The target is a bacterial HTH LysR-type domain-containing protein.

Target sequence: MEGLEIHCKVWLEREGKVVFGRGRLELLKGIQEYGSLAETARHLGMSYRAAWGRLKSSEDRLGLKLVEKVAGRGRGQRLNLTPLSQKLLQAFEELEQELTALLAARKARFDQHLDSLNNPIC

Starting antibody Fv, numbered sequentially along each chain: VH: EVQLQQSGAELVRAGSSVKMSCKASGYTSTNFTINWVKQRPGQGLEWIGYIRVKYGWTKYNEKFKGKTTLTVDKSSSTAYMQLRSLTSEDSAVYFCARLDLSSPTLALDYWGQGTTLTVSS VL: DIQMTQTTSSLSASLGDRVTISCRASQDIIEFLNWYQQKPDGTVKLLIYYASSLQSGVPSRFSGSGSGTDYSLTISNLEQEDIATYFCQQSFLYPWTFGGGTKLEIK

Predicted complex (target, then binder):
């Protein structure tokens, strides 16, 4: 099937509730890059309240802090990822990379099934 | 045209430390890791670890965790590997190689030319 | 750690020959297997990824196959520039590990 692509979503749950997934991954990446939840929310096109709510819910469901305030050089304060959240991002990124590679490699098998549907009897 | 340029050969005394570099150029984004690989003369290859260029995240082969430190200068896309407490077992050629996170290959697609380290007693 | 074994350490062949280099993993690696070429000057390049996918810019005389624990690299119509050492590498589990290499020489 020409032009079709296989994609997947993966997320972590605890006790039936979402703990972590692609959206929270992007939120934490932005915090590491910009040092600010507000700036990250702006770049992701979401309200500050929505960003805060997602961060808080993950922290509550994990029972752990994912970000911490750190004194910045010169003026102002900066948000950094905790060591735990850095390891979580790294592990999740590795998982997504492995799944993406597997799906790309297995697409030919999927296309064979679709070709059979186009030619059910020969 | 992605290129990885490594620093020159090193001759150092046992017990000292050395820091070698790997400068990436020709890429369109920094969405990649730099991986380090050791090759002793006439031997196979050993994966040492990687560093995520954009974020500085590292992963180490446990065999090398006490021996090596990986860092990166994000502004120049230059990765560094420091080896400490050098012994003759550390004499080898060390390669850096790229894993492109924007590609579904899960393979090291570009390699540096290698840095030869000789540790003298 | 996953052990990768290339039992043939060196191999001699004539120009135009078809050669096959084998690689075995100590466990199923689900085709997460790459092949690299190291030229005599020490330069390394990727040939094959995910067991059988040809890297861009690599001549079509190179091919890979295998599944489970057993994999191979085939070079058809051997050319002088193919003098090199060939390494397999698994990317299924960290730490990533390499085979011991197979040195290919032209008679």
């Amino acid at each position: 099937m020409e032009g079709l692509e296989i994609h997947c979503k993966v997320w972590l749950e605890r006790e039936g509730k979402v703990v972590f997934g692609r959206g929270r991954l992007e939120l934490l990446k932005g915090i590491q890059e910009y040092g600010s939840l507000a700036e990250t929310a702006r770049h992701l096109g979401m309200s500050y309240r929505a960003a805060w709510g997602r961060l808080k819910s993950s922290e509550d469901r994990l029972g752990l802090k994912l970000v911490e305030k750190v004194a910045g050089r010169g003026r102002g304060q900066r948000l950094n990822l905790t060591p735990l959240s850095q390891k979580l991002l790294q592990a999740f990124e590795e998982l997504e990379q492995e799944l993406t590679a597997l799906l790309a490699a297995r697409k030919a098998r999927f296309d064979q099934h679709l070709d059979s549907l186009n030619n059910p009897i020969c | 045209e992605v290129q990885l340029q490594q620093s020159g050969a090193e001759l150092v005394r046992a017990g000292s430390s050395v820091k070698m570099s790997c400068k990436a150029s020709g890429y369109t984004s920094t969405n990649f890791t730099i991986n380090w690989v050791k090759q002793r003369p006439g031997q196979g290859l050993e994966w040492i670890g990687y560093i995520r260029v954009k974020y500085g995240w590292t992963k180490y082969n446990e065999k090398f965790k006490g021996k090596t430190t990986l860092t990166v200068d994000k502004s120049s896309s230059t990765a560094y590997m420091q080896l400490r407490s050098l012994t003759s077992e550390d004499s080898a050629v060390y390669f850096c190689a790229r894993l492109d996170l924007s590609s579904p290959t899960l393979a090291l697609d570009y390699w540096g030319q290698g840095t030869t380290l000789t540790v003298s007693s | 750690d996953i052990q990768m074994t290339q039992t043939t350490s060196s191999l001699s062949a004539s120009l135009g020959d078809r050669v096959t280099i084998s690689c075995r993993a100590s466990q199923d690696i689900i085709e997460f297997l790459n092949w690299y070429q190291q030229k005599p000057d020490g330069t390394v390049k990727l040939l094959i990824y995910y067991a059988s996918s040809l890297q861009s810019g690599v001549p079509s005389r190179f091919s890979g196959s295998g599944s489970g624990t057993d994999y191979s690299l085939t070079i058809s119509n051997l050319e002088q520039e193919d003098i090199a050492t060939y390494f397999c590498q698994q990317s299924f589990l960290y730490p990533w590990t390499f085979g011991g290499g197979t040195k290919l020489e032209i008679k």

Every structure and outcome here is a model's prediction, not an experimental result.

Consider first heavy Pro104Arg, light Ile30Val and light Phe32Ile together. They raise the predicted affinity, and this design becomes the incumbent. In CDR-H3, the proline rested against target Thr100 and Ala104; the longer arginine keeps Thr100 and reaches a target loop, hydrogen bonding to His7. In CDR-L1, position 30 trades a glancing contact with target Arg106 for packing against Leu102, while position 32 shifts from Leu102 to Ala101. Light Tyr50 also settles against target Ala101 and Ala104, though heavy Leu106 loses target Glu98. No single mutation can take the credit.

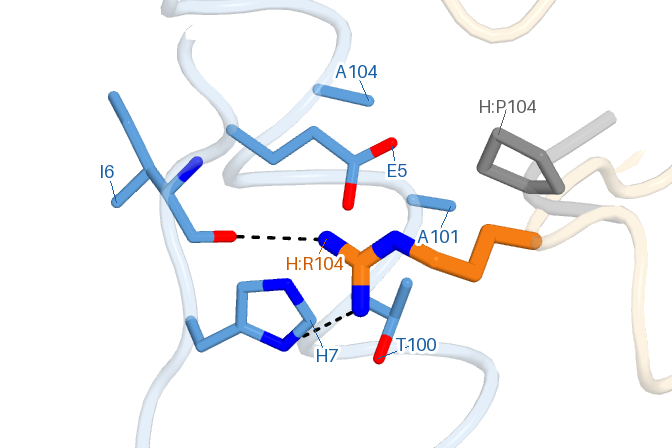
Heavy Pro104Arg, old side chain gray and new orange, with target residues including His7, Thr100 and Ala104 in blue. Here and below, any dashes link polar atoms that lie close in one sampled model; a bond that most other predictions lack is treated as absent in the text.

The effect of the next round's mutation, light Tyr50Ile, on modelled binding is favorable, and it is carried forward. This CDR-L2 tyrosine lay over target Ala101 and Ala104, whereas isoleucine covers Ala104 and Ala105. Alanines leave a shallow, nonpolar patch on a helix, which a compact branched side chain probably fits better than a large ring.

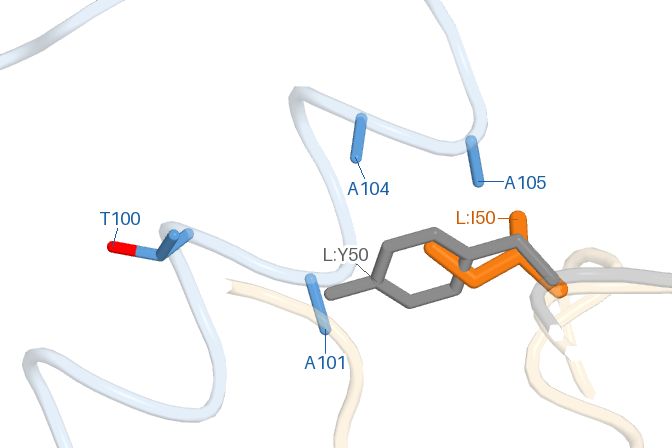
Light Tyr50Ile beside target Ala101, Ala104 and Ala105.

The thing to know about heavy Arg52Asp, combined with the reversions light Ile32Phe and Ile50Tyr, is that the set greatly weakens the predicted interaction. The variant cannot be placed reliably, so there are no new contacts to read. In the incumbent, heavy Arg52 of CDR-H2 forms a salt bridge with target Glu93, despite lying near Lys29, and the light isoleucines cover target Ala101, Leu102, Ala104 and Ala105. Aspartate would set an acid against Glu93, a plausible problem, but the returning aromatics may share the blame.

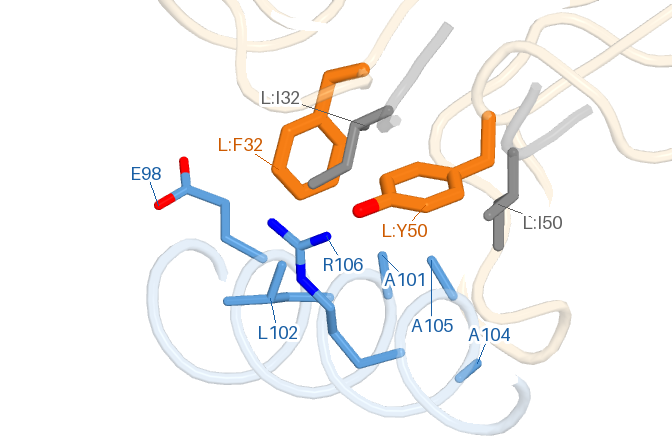
Light Ile50Tyr and Ile32Phe near target Ala101, Leu102, Ala104 and Ala105.

The binder with heavy Tyr55Phe, heavy Lys59Arg and light Tyr94Ala is predicted to underperform the incumbent by a wide margin. The contacts do little to explain this. In CDR-H2, Phe55 still lies against target Lys29 and Gln32, and Arg59 keeps the salt bridge to target Glu94. In CDR-L3, Tyr94 only brushed target Glu94 and Glu98, and alanine makes no lasting contact. The lost ring may have supported neighboring loops, but this round cannot separate the mutations.

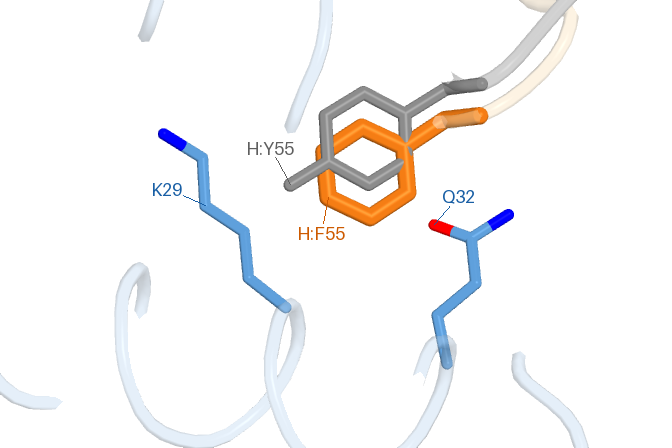
Heavy Tyr55Phe with target Lys29 and Gln32.

As far as computed binding goes, light Ile32Val is detrimental. Isoleucine sits against both target Ala101 and Leu102, while valine merely grazes Leu102. Being one carbon shorter seems enough to leave this hydrophobic patch underfilled.

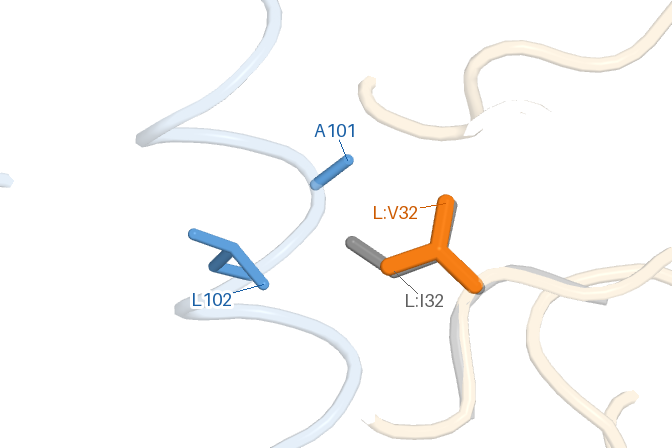
Light Ile32Val with target Ala101 and Leu102.

Introduced into the incumbent, heavy Tyr55Asn produces a large loss in predicted binding. The tyrosine ring leaned on target Lys29 and Gln32; with asparagine, the complex has no dependable arrangement. A small amide probably cannot replace the broad face that a ring offers to those long side chains.

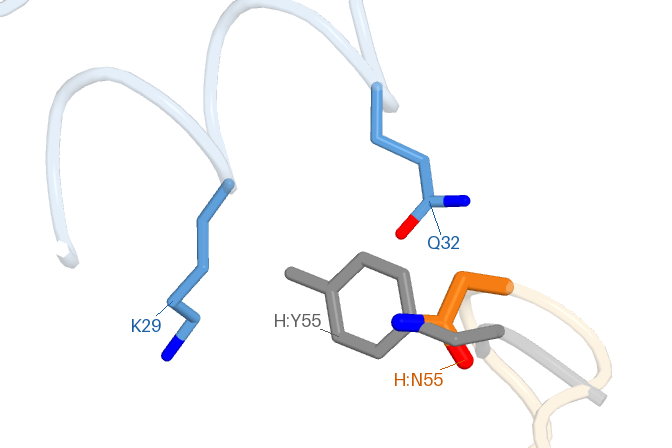
Heavy Tyr55Asn with target Lys29 and Gln32.

Now consider heavy Tyr50Ser. Relative to the incumbent, expected affinity is sharply lowered. This CDR-H2 tyrosine hydrogen bonds to target Gln90 and Glu94 and also rests against Glu94. Serine keeps a hydroxyl but apparently holds it too far back, making no persistent contact. The backbone hydrogen bond between heavy Leu101 and target Gln97 disappears too.

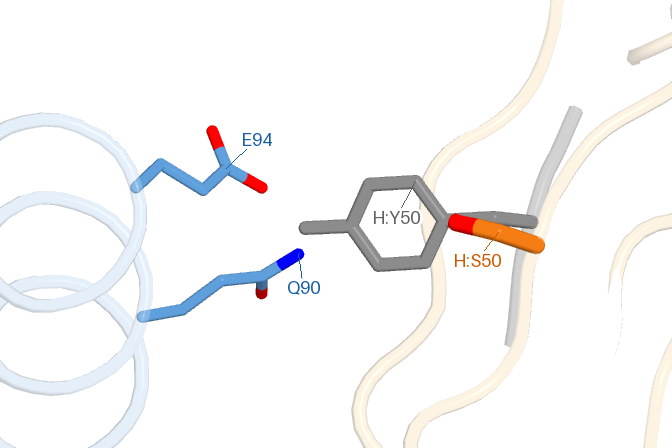
Heavy Tyr50Ser with target Gln90 and Glu94.

The joint effect of heavy Arg104Asn, heavy Leu106Asp and light Val30Ala on predicted binding is strongly detrimental. No trustworthy binding geometry emerges. In the incumbent, heavy Arg104 hydrogen bonds to target His7 and the Ile6 backbone, heavy Leu106 nestles among target Gln97, Glu98 and Ala101, and light Val30 meets target Leu102. The replacements give up reach or nonpolar surface, and aspartate would bring negative charge beside Glu98. Any of these could contribute.

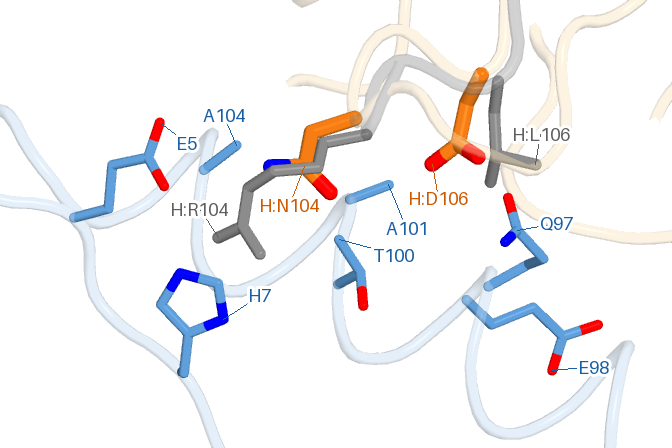
Heavy Arg104Asn and Leu106Asp, laid onto the earlier design's pose, near target His7, Gln97, Glu98 and Ala101.

What matters about light Ile32Met is that it weakens the modelled interaction. Methionine only skims target Glu98 and Ala101, where isoleucine fitted against Ala101 and Leu102, and light Ile50 loses target Ala104. Taken with the valine result, this suggests that hydrophobicity alone is insufficient: the site seems to prefer isoleucine's combination of length and branching.

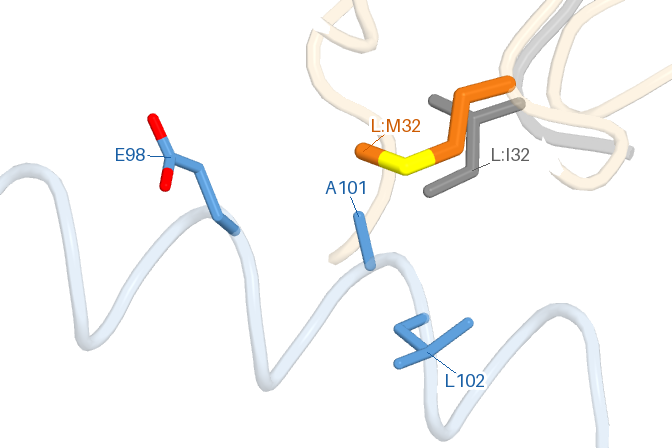
Light Ile32Met with target Glu98, Ala101 and Leu102.

The binder carrying heavy Tyr50Lys falls short of the incumbent in predicted affinity. Lysine forms a salt bridge with target Glu94, but the hydrogen bond to Gln90 goes, heavy Lys59 loses its own bridge to Glu94, and heavy Leu101 loses its backbone bond to target Gln97. New contacts from heavy Trp57 to target Glu93 and from light Tyr94 to target Glu94 evidently do not compensate. Lysine's reach may explain why it costs less than serine, yet it seems only to displace an existing charge pair.

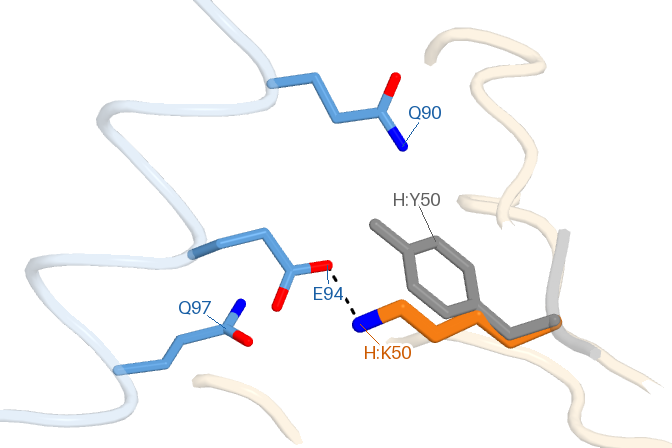
Heavy Tyr50Lys with target Gln90, Glu94 and Gln97.

For predicted binding, light Val30Gln is beneficial, and this variant takes over as the incumbent. Valine lay against target Leu102; glutamine instead hydrogen bonds to target Arg106, and the neighboring light Glu31 gains a salt bridge to target Arg109. This end of the helix presents arginines, so a long, polar side chain that accepts hydrogen bonds plausibly suits it better.

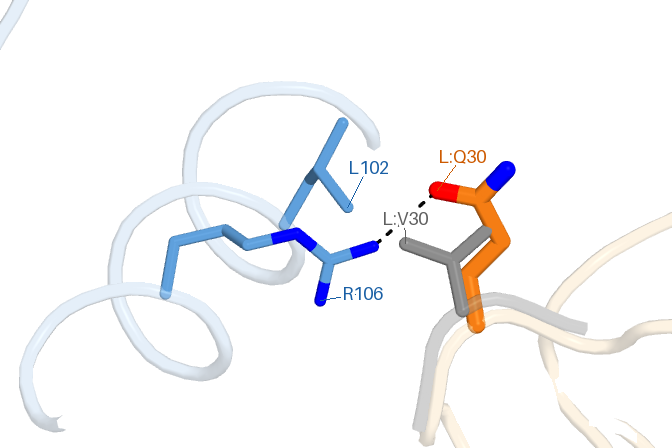
Light Val30Gln with target Leu102 and Arg106.

Placed in this incumbent, heavy Thr58Ser produces no net change in computed binding, and threonine stays. Either residue at this CDR-H2 position makes a backbone hydrogen bond to target Gln90, which probably explains why the methyl group matters little. Elsewhere, heavy Trp57 loses its hydrogen bond to target Gln86, while light Tyr94 gains contact with target Glu94.

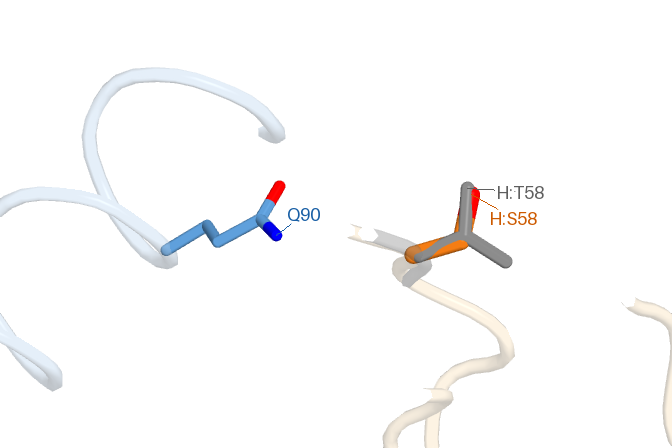
Heavy Thr58Ser with target Gln90.

Take heavy Leu101His. Predicted affinity is neither appreciably raised nor lowered, so leucine is retained. Both side chains at this CDR-H3 position lie along target Glu93 and Gln97, and histidine hydrogen bonds to Gln97 where leucine's bond involved the backbone. The salt bridge from light Glu31 to target Arg109 drops out. Similar bulk appears to serve here, whether polar or not.

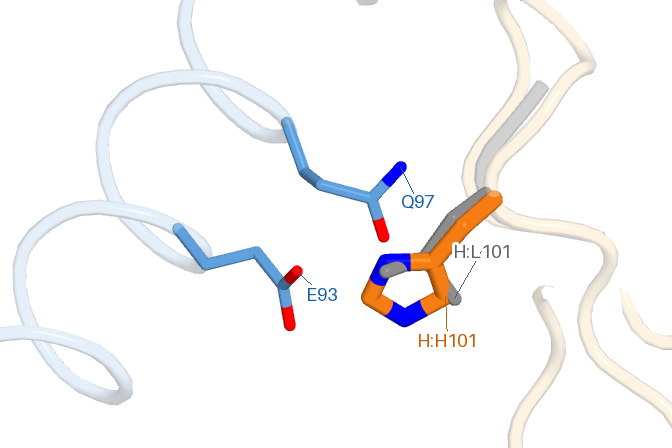
Heavy Leu101His with target Glu93 and Gln97.

The effect of heavy Trp57Leu on expected binding is severely detrimental. This CDR-H2 tryptophan spans target Leu89 and Gln90 and hydrogen bonds to Gln86. Leucine, with neither the broad ring nor its hydrogen bond donor, only touches Gln86. Heavy Tyr50 and Leu101 also lose their packing against target Glu94 and Glu93, respectively, suggesting that the indole helps seat its neighbors.

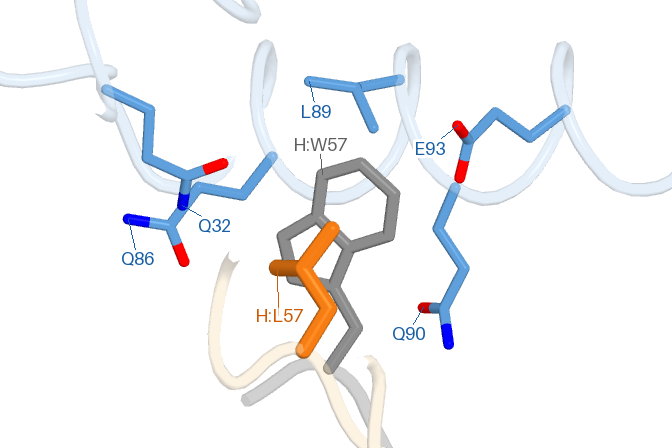
Heavy Trp57Leu with target Gln86, Leu89 and Gln90.

The point about light Gln30Ile, which restores the starting residue, is that it weakens the predicted interaction. Isoleucine turns to target Leu102, as valine did, giving up the hydrogen bond to Arg106. The bridge from light Glu31 to target Arg109 and the bond from heavy Trp57 to target Gln86 also go. Each of those has vanished in another round at no evident cost, so the Arg106 hydrogen bond is the likelier reason glutamine does better.

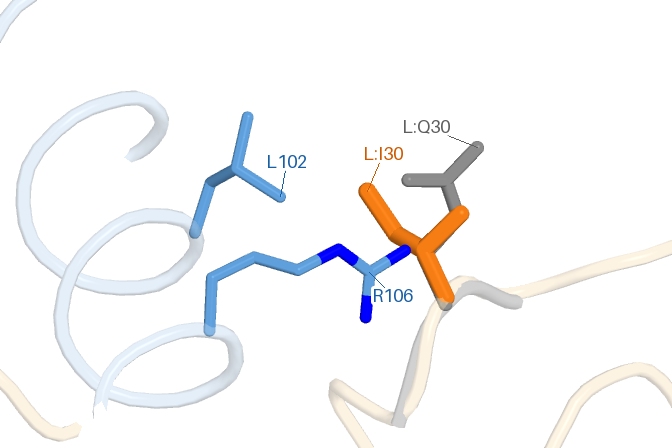
Light Gln30Ile with target Leu102 and Arg106.

The best design overall carries heavy Pro104Arg with light Ile30Gln, Phe32Ile and Tyr50Ile. It is predicted to bind far better than the start, through a confidently modelled interface.

Final sequence: VH: EVQLQQSGAELVRAGSSVKMSCKASGYTSTNFTINWVKQRPGQGLEWIGYIRVKYGWTKYNEKFKGKTTLTVDKSSSTAYMQLRSLTSEDSAVYFCARLDLSSRTLALDYWGQGTTLTVSS VL: DIQMTQTTSSLSASLGDRVTISCRASQDIQEILNWYQQKPDGTVKLLIYIASSLQSGVPSRFSGSGSGTDYSLTISNLEQEDIATYFCQQSFLYPWTFGGGTKLEIK

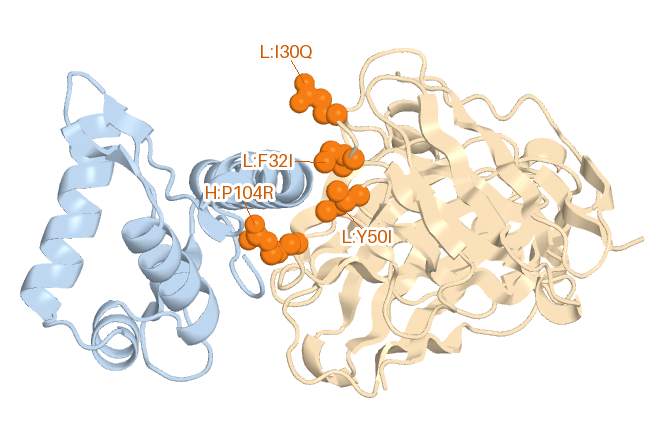
The final complex, target pale blue and binder pale orange, with side chains that differ from the start as orange spheres.

The predictions favor a binder that matches the changing chemistry along the target surface from Gln86 to Arg109. At the Gln86 end, they favor large aromatics in CDR-H2: heavy Trp57 over target Leu89 and Gln90, heavy Tyr50 reaching target Gln90 and Glu94, and heavy Tyr55 against nearby target Lys29 and Gln32. Heavy Arg52, Lys54 and Lys59 pair with target Glu93, Glu33 and Glu94, though none is tested alone. Heavy 58 tolerates serine, and heavy 101 histidine.

Farther along, the favored design has heavy Leu106 by target Gln97 to Ala101, and heavy Arg104 reaching the target's His7 loop, both varied only in combination. The target's alanine-rich patch prefers isoleucine at light 32 and 50, and its Arg106 and Arg109 suit polar partners, light Gln30 and Glu31. The predictions argue against shrinking the CDR-H2 aromatics, valine or methionine at light 32, tyrosine at light 50, valine or isoleucine at light 30 and, more tentatively, acids facing the target's glutamates.